Mutating a minibinder against a periplasmic mercuric transport protein

The surface covered by the binder combined an exposed strand edge, a proline-rich patch and nearby helices bearing charged side chains. It belonged to the periplasmic component of the mercuric transport protein from Thioalkalivibrio.

Target sequence: MKALTAACLLLLSLLMPAQATEVREVTLEVRGMVCPACPPNVVNALESVEGVTHVAVKLRERLVIVRFDASRTDVEALMQATDDAGYPSSLKE

Starting binder, 64 residues: SNEEEDEAAAANVSVEYEDGMGEMMLRYLERALSNGEDSPEIIRAYRSIKRDLRRRAAREAAAQ

A model of the two together, with the target as the first chain:
């Protein structure tokens, strides 16, 4: 019985190493994000996209840096979400 | 447990306002509210930023 328990734990750990998500990071320019009340609308829209893990706002530069799982979403979905919230964005390079 | 605790515990997305802008935006919104500017947009923005900063503080406390 103890050997079966150990084998189950080892098998679970083998399944766990497949935690290789494809995390990507993009920077979106949001020119309409010009006031202190604006960023929450953009942030809330991005939080609603499945696969987003981190959002950083650079309000002075009107930039939003988004980390996401590329297997679950993509840049087009992020930009659509901000546009739907009333804050059209563009990919910055 | 309350709404704040549930939201902090369930947060899958970390939010950062760089260069201390989260605190600055919160102070700006607090001033607007004290001046009678209490539109739904102002109230929602205030609550959202306060929530994001609270979640960040909770994550930092739990991590270190």
């Amino acid at each position: 019985m103890k050997a079966l328990t150990a084998a189950c734990l080892l098998l679970l750990s083998l399944l766990m190493p497949a935690q290789a998500t494809e995390v990507r990071e993009v920077t979106l320019e949001v020119r309409g994000m010009v006031c202190p009340a604006c960023p929450p609308n953009v942030v809330n829209a991005l939080e609603s996209v499945e696969g987003v893990t981190h959002v950083a706002v650079k309000l002075r530069e009107r930039l939003v840096i988004v980390r996401f799982d590329a297997s679950r979403t993509d840049v087009e979905a992020l930009m659509q979400a901000t546009d739907d919230a009333g804050y059209p964005s563009s990919l910055k390079e | 447990s309350n709404e704040e605790e549930d939201e902090a515990a369930a947060a899958n997305v970390s939010v950062e306002y760089e260069d201390g802008m989260g605190e600055m935006m919160l102070r700006y919104l607090e001033r607007a509210l004290s001046n009678g500017e209490d539109s739904p947009e102002i109230i929602r923005a205030y609550r959202s930023i306060k929530r994001d900063l609270r979640r960040r503080a909770a994550r930092e406390a739990a991590a270190q």

The binder's strand paired with the backbone of target T53, V55 and V57. Its second and third helices lay over target P36, A37, P39 and P40, and the third also reached target E47. All structures and outcomes here came from computational prediction, and none from experiment. Each candidate was made from the working design, the best one so far, and compared with it. Residues belong to the binder unless marked as the target's.

Candidate 1 combined E18K and L29E and came out far behind in the prediction. E18, just past the strand, had made a backbone hydrogen bond with target V57 and rested against target K58, while L29 in the second helix had touched target A37. The candidate could not be placed reliably. A lysine beside a lysine and a carboxylate on a nonpolar patch were both plausible causes.

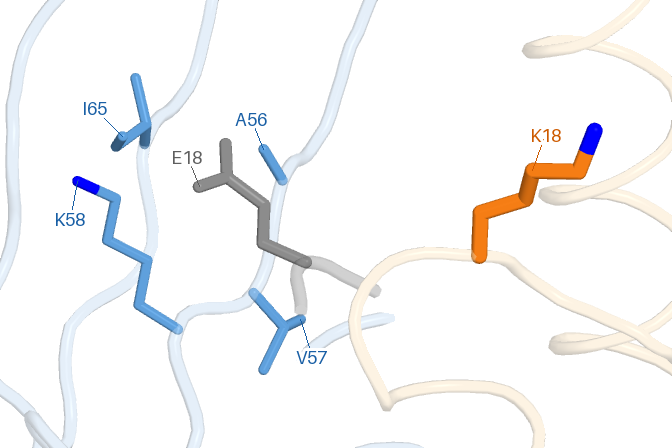
E18K laid onto the earlier pose near target A56, V57 and K58, with the old side chain gray, the new one orange and target residues blue. In every panel, a dashed line is a polar contact in that particular model; the text follows the consensus of the predictions, so the two can differ.

Candidate 2, with N12T, Y28E and D52R, also fell far behind. In the third helix, R52 replaced a like-charge approach to target E47 with a salt bridge, and position 12 still only grazed target T53. E28 kept the contact with target P36, but a charged group probably suited the proline ring less well than tyrosine had.

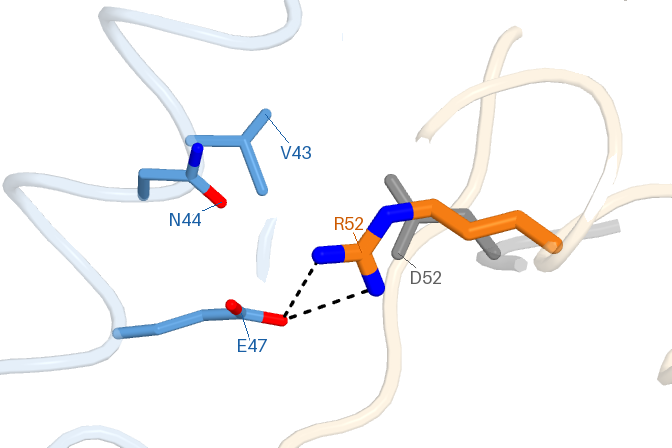
D52R beside target V43, N44 and E47.

Candidate 3 carried S14V alone and came out ahead. Serine had hydrogen bonded to target H54, whereas valine packed against it and preserved the backbone pairing with target T53 and V55. Valine's preference for strands and its nonpolar surface may both have helped. This became the working design.

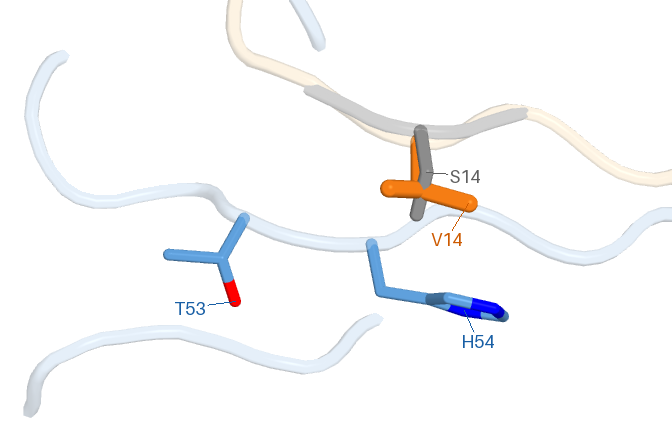
S14V beside target T53 and H54.

Candidate 4, D19E, came out behind. The loop aspartate had formed a salt bridge with target R60, although it also lay near target E61. Glutamate held no steady contact, suggesting that one extra methylene moved the charge out of position.

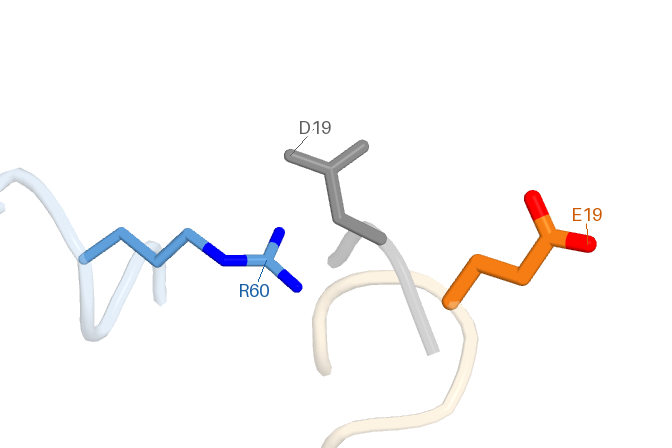
D19E with target R60.

Y17F, M25H and R51K together put candidate 5 far behind. Y17 had rested on target V57, M25 had spanned target P36, P39 and L59, and R51 had made a salt bridge with target E47. No dependable pose emerged. Polar histidine seemed a poor replacement for flexible, nonpolar methionine, but its effect could not be separated from the others.

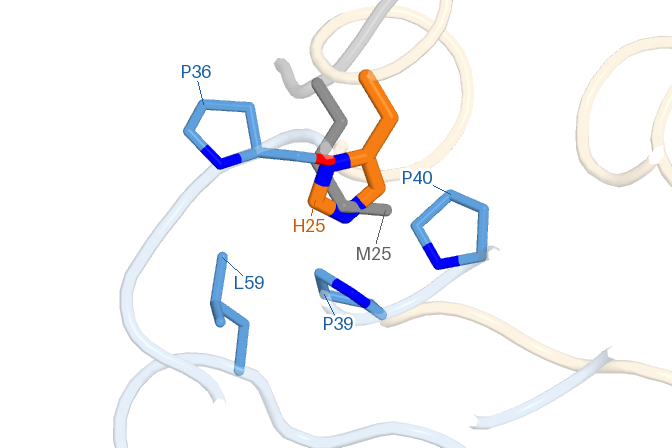
M25H among target P36, P39, P40 and L59.

Candidate 6 brought N12G, D19E and S34R and finished behind. Position 12 still brushed target T53, and position 34 had no lasting contact either way. D19E again removed the salt bridge with target R60, and glycine may also have loosened the end of the first helix.

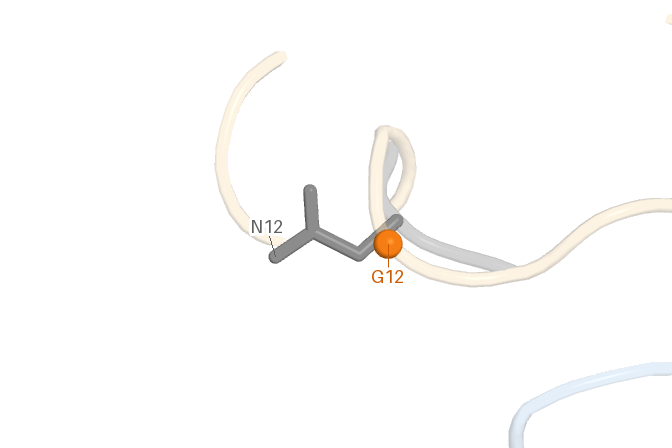
N12G, with no target residue near enough to draw.

With N12D and L29Y, candidate 7 landed far behind. Position 12 stayed marginal. Leucine had packed against target A37, but tyrosine only skimmed target P36, A37 and P40, and M25 lost target L59. The larger ring probably fitted this patch poorly.

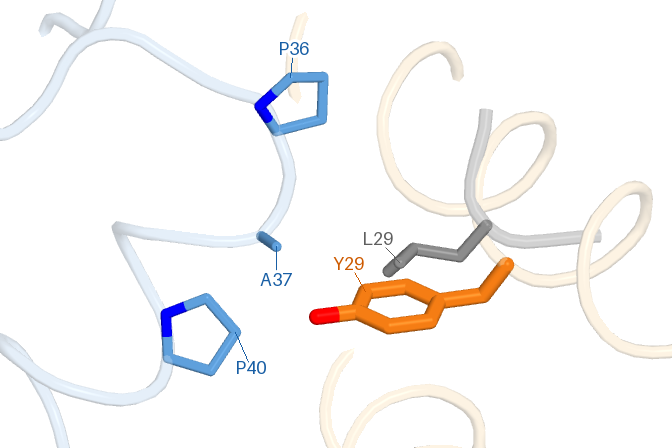
L29Y near target P36, A37 and P40.

Candidate 8 paired A10R with Y17M, and the prediction placed it far behind. From the first helix, R10 gained a hydrogen bond to target N44 and packed on target E47. However, M17 scarcely reached target V57, and E18 lost its backbone bond to that residue. Loosening this end of the strand may have outweighed the new contacts.

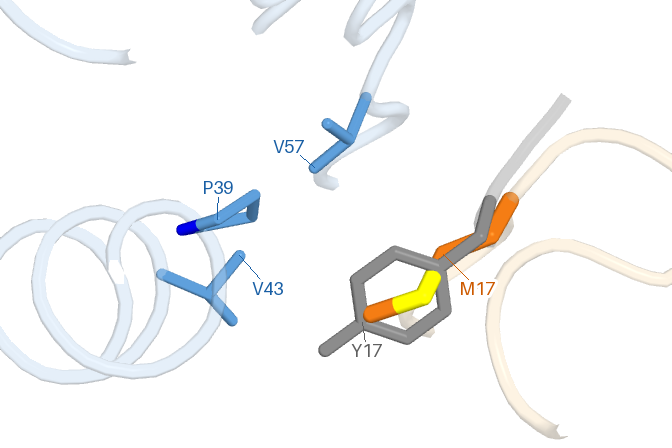
Y17M near target P39, V43 and V57.

Candidate 9, carrying E16M, Y28H and I49L, came out behind. M16 kept the backbone pairing but shifted its side-chain contact from target H54 to A56. H28 stayed on target P36, while L49 retained little of isoleucine's contact with target P40, and M24 lost target P36. Poorer coverage of the prolines was one possible cause.

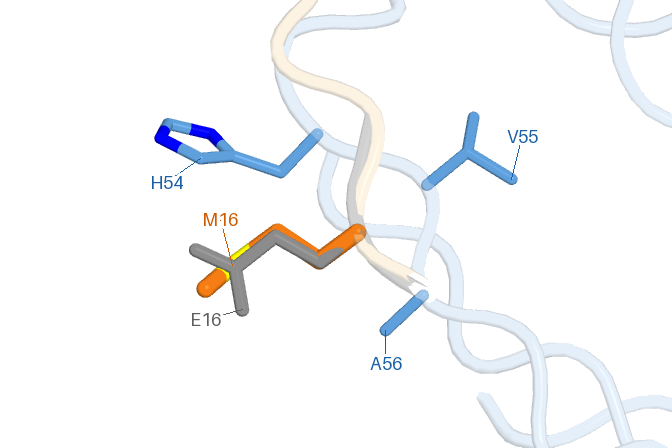
E16M beside target H54, V55 and A56.

G22A alone left candidate 10 behind. Neither residue at this second-helix position held a target contact, yet M25 lost target L59 and I49 lost target P40. The added methyl group may have shifted the helices in this particular sequence.

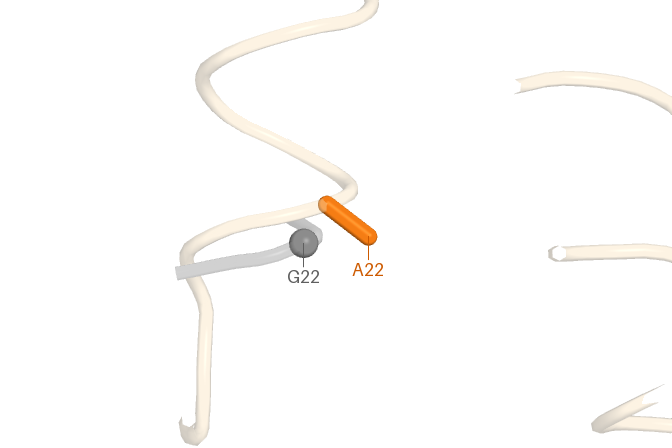
G22A, with no target residue within drawing range.

Candidate 11 combined A9L, E16Q and R51K and ended far behind. L9 stayed off the target, Q16 added a hydrogen bond to target H54, and K51 kept the salt bridge with target E47. E18 lost its backbone bond to target V57, but the contacts did not readily explain so large a drop.

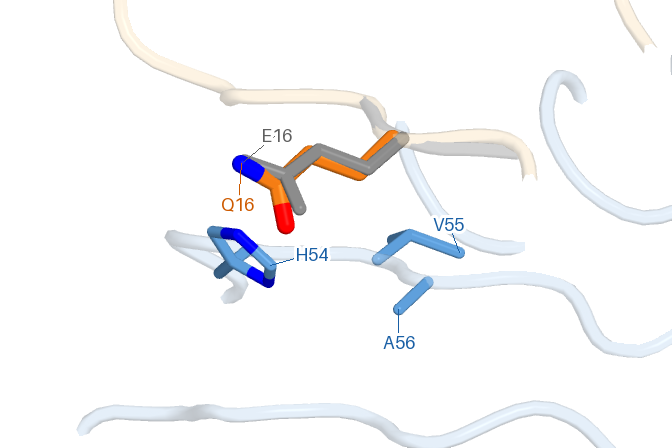
E16Q beside target H54, V55 and A56.

Candidate 12 combined V14L, D19E and D52T and came out ahead. L14 kept the strand pairing and the packing on target H54, and E19 again gave up target R60. T52 made no steady contact, but it removed a negative charge from beside target E47. That relief was a plausible source of the gain, since D19E alone had fallen behind. All three mutations entered the working design.

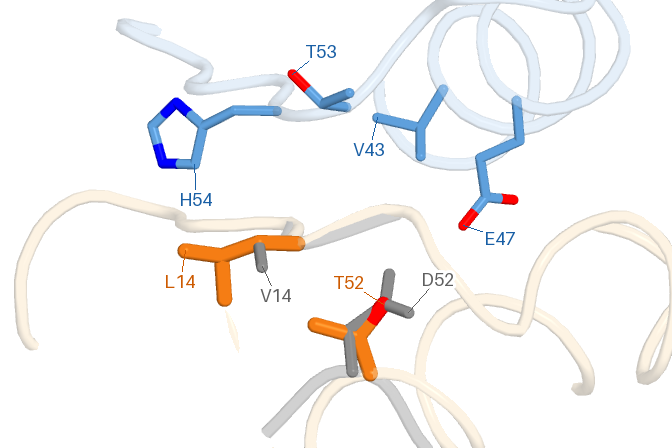
V14L and D52T with target V43, E47, T53 and H54.

Candidate 13, A9V, dropped far behind. Alanine had lightly touched target E47, valine made no stable contact, and M24 lost target P36. These modest changes explained little, though beta-branched valine may have disturbed the first helix.

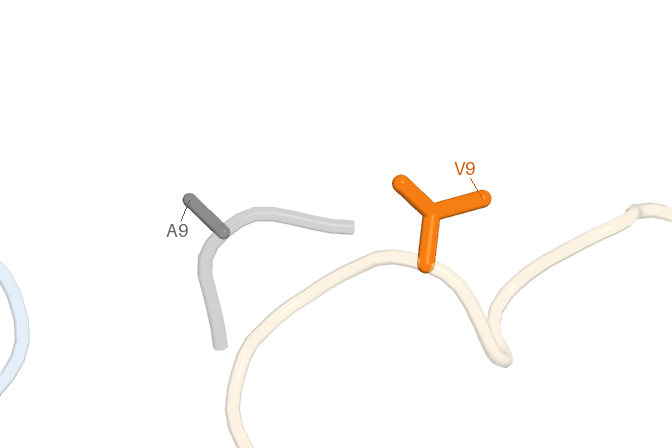
A9V, with the old binder laid onto the new pose and no target residue close enough to draw.

In candidate 14, L14G and L26D came out behind. Glycine kept the backbone pairing but had no side chain to lay against target H54, and it probably made the strand more flexible. Position 26 had no steady target contact, so any cost of aspartate there probably arose within the binder's fold. E18 regained its backbone bond to target V57, which was not enough.

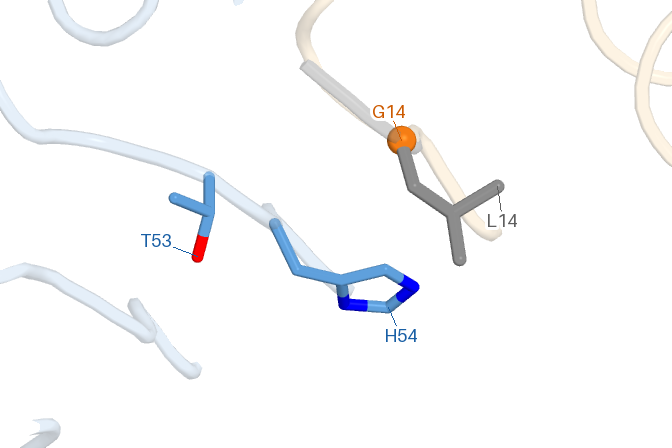
L14G beside target T53 and H54.

E18I and M24L sent candidate 15 far behind. In the working design, E18 lay against target K58 and formed a salt bridge with target R60, while M24 covered target P36. The new pose was too uncertain to interpret. Losing an acid beside two basic residues was a likely cost, although leucine at 24 could also have contributed.

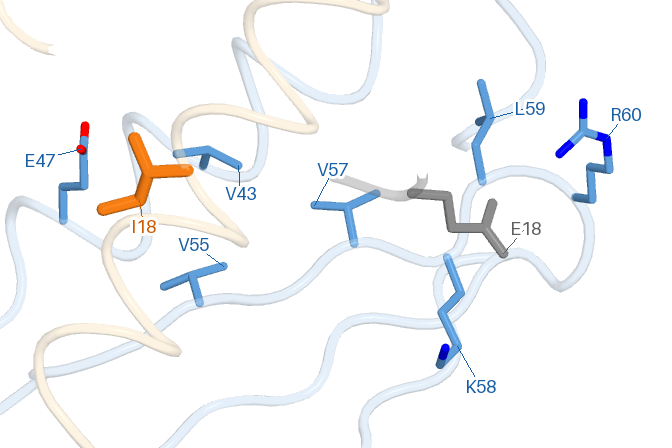
E18I laid onto the earlier pose, near target V57, K58, L59 and R60.

Candidate 16, with L14V and G22A, moved ahead in the prediction. Valine preserved the backbone pairing and the packing on target H54, and A22 had no steady contact. Elsewhere, R55 regained a salt bridge with target E47. Valine suits strands and alanine suits helices, but G22A had fallen behind earlier, so any benefit from it apparently depended on the surrounding sequence. Both mutations were carried forward.

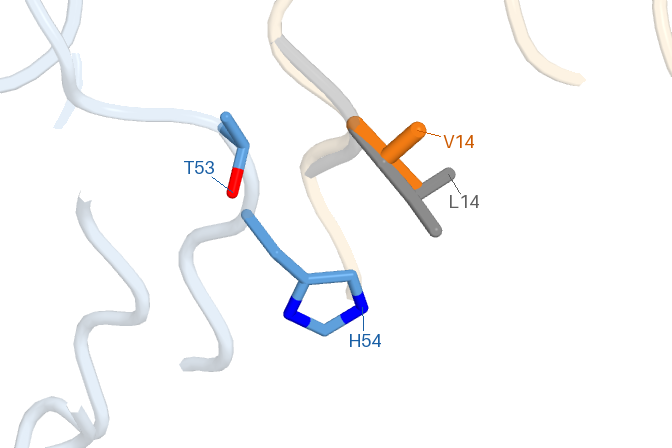
L14V beside target T53 and H54.

Candidate 17, with E18N and R51N, came out far behind. N18 only grazed target V57 and K58 and lacked the salt bridge with target R60. N51 lost both the hydrogen bond to target N44 and the salt bridge with target E47. Short, neutral side chains seemed unable to replace these charge pairs on opposite sides of the site.

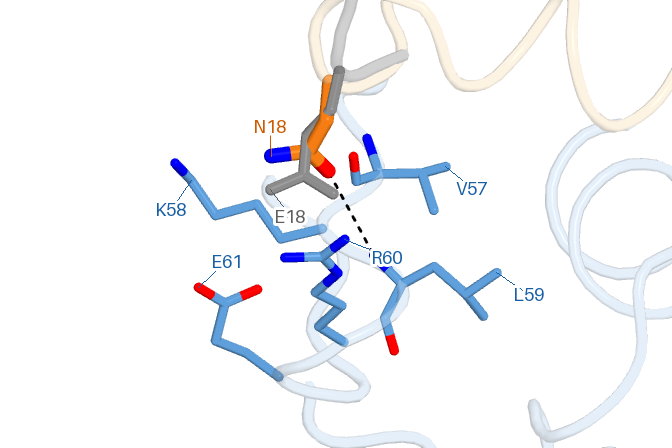
E18N near target V57, K58, R60 and E61.

The best design overall was candidate 16, which came out far ahead of the start in the prediction and had a confidently modelled interface. It carried S14V, D19E, G22A and D52T.

Final sequence: SNEEEDEAAAANVVVEYEEGMAEMMLRYLERALSNGEDSPEIIRAYRSIKRTLRRRAAREAAAQ

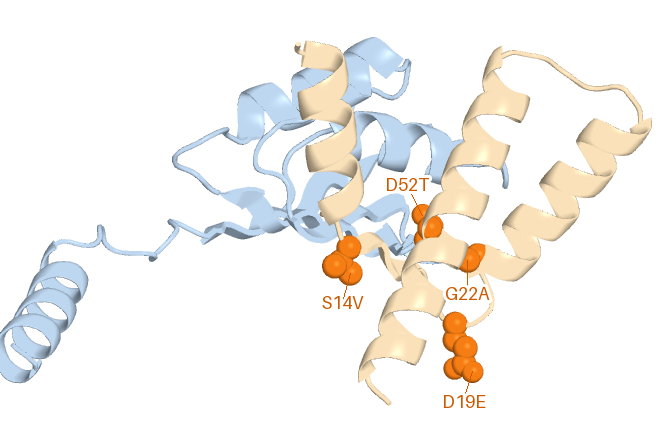
The final complex, with the target pale blue, the binder pale orange and side chains that differ from the start as orange spheres.

The predictions favored a binder that paired its strand with target T53, V55 and V57 through positions 14 and 16, with valine or leucine at 14 against target H54. V13 and V15 supplied nonpolar packing alongside, and Y17 covered target V57. Over the target's proline patch, the leading designs kept largely nonpolar side chains: M24, M25, Y28, L29, A45 and I49. Candidates that put charged, polar or differently shaped residues there fell behind, though always with other mutations present.

Around that core, the predictions favored glutamate at 18 beside target K58 and R60, and arginines at 51 and 55 facing target E47. Neutral threonine at 52 appeared preferable to an acid, although it was never tested alone. The changes to avoid were replacing E18 or R51, placing glycine in the strand and putting valine at 9, with only the last shown by a single mutation. An added hydrogen bond or salt bridge did not guarantee a predicted gain, and mutations that fell behind alone could still belong to a better combination.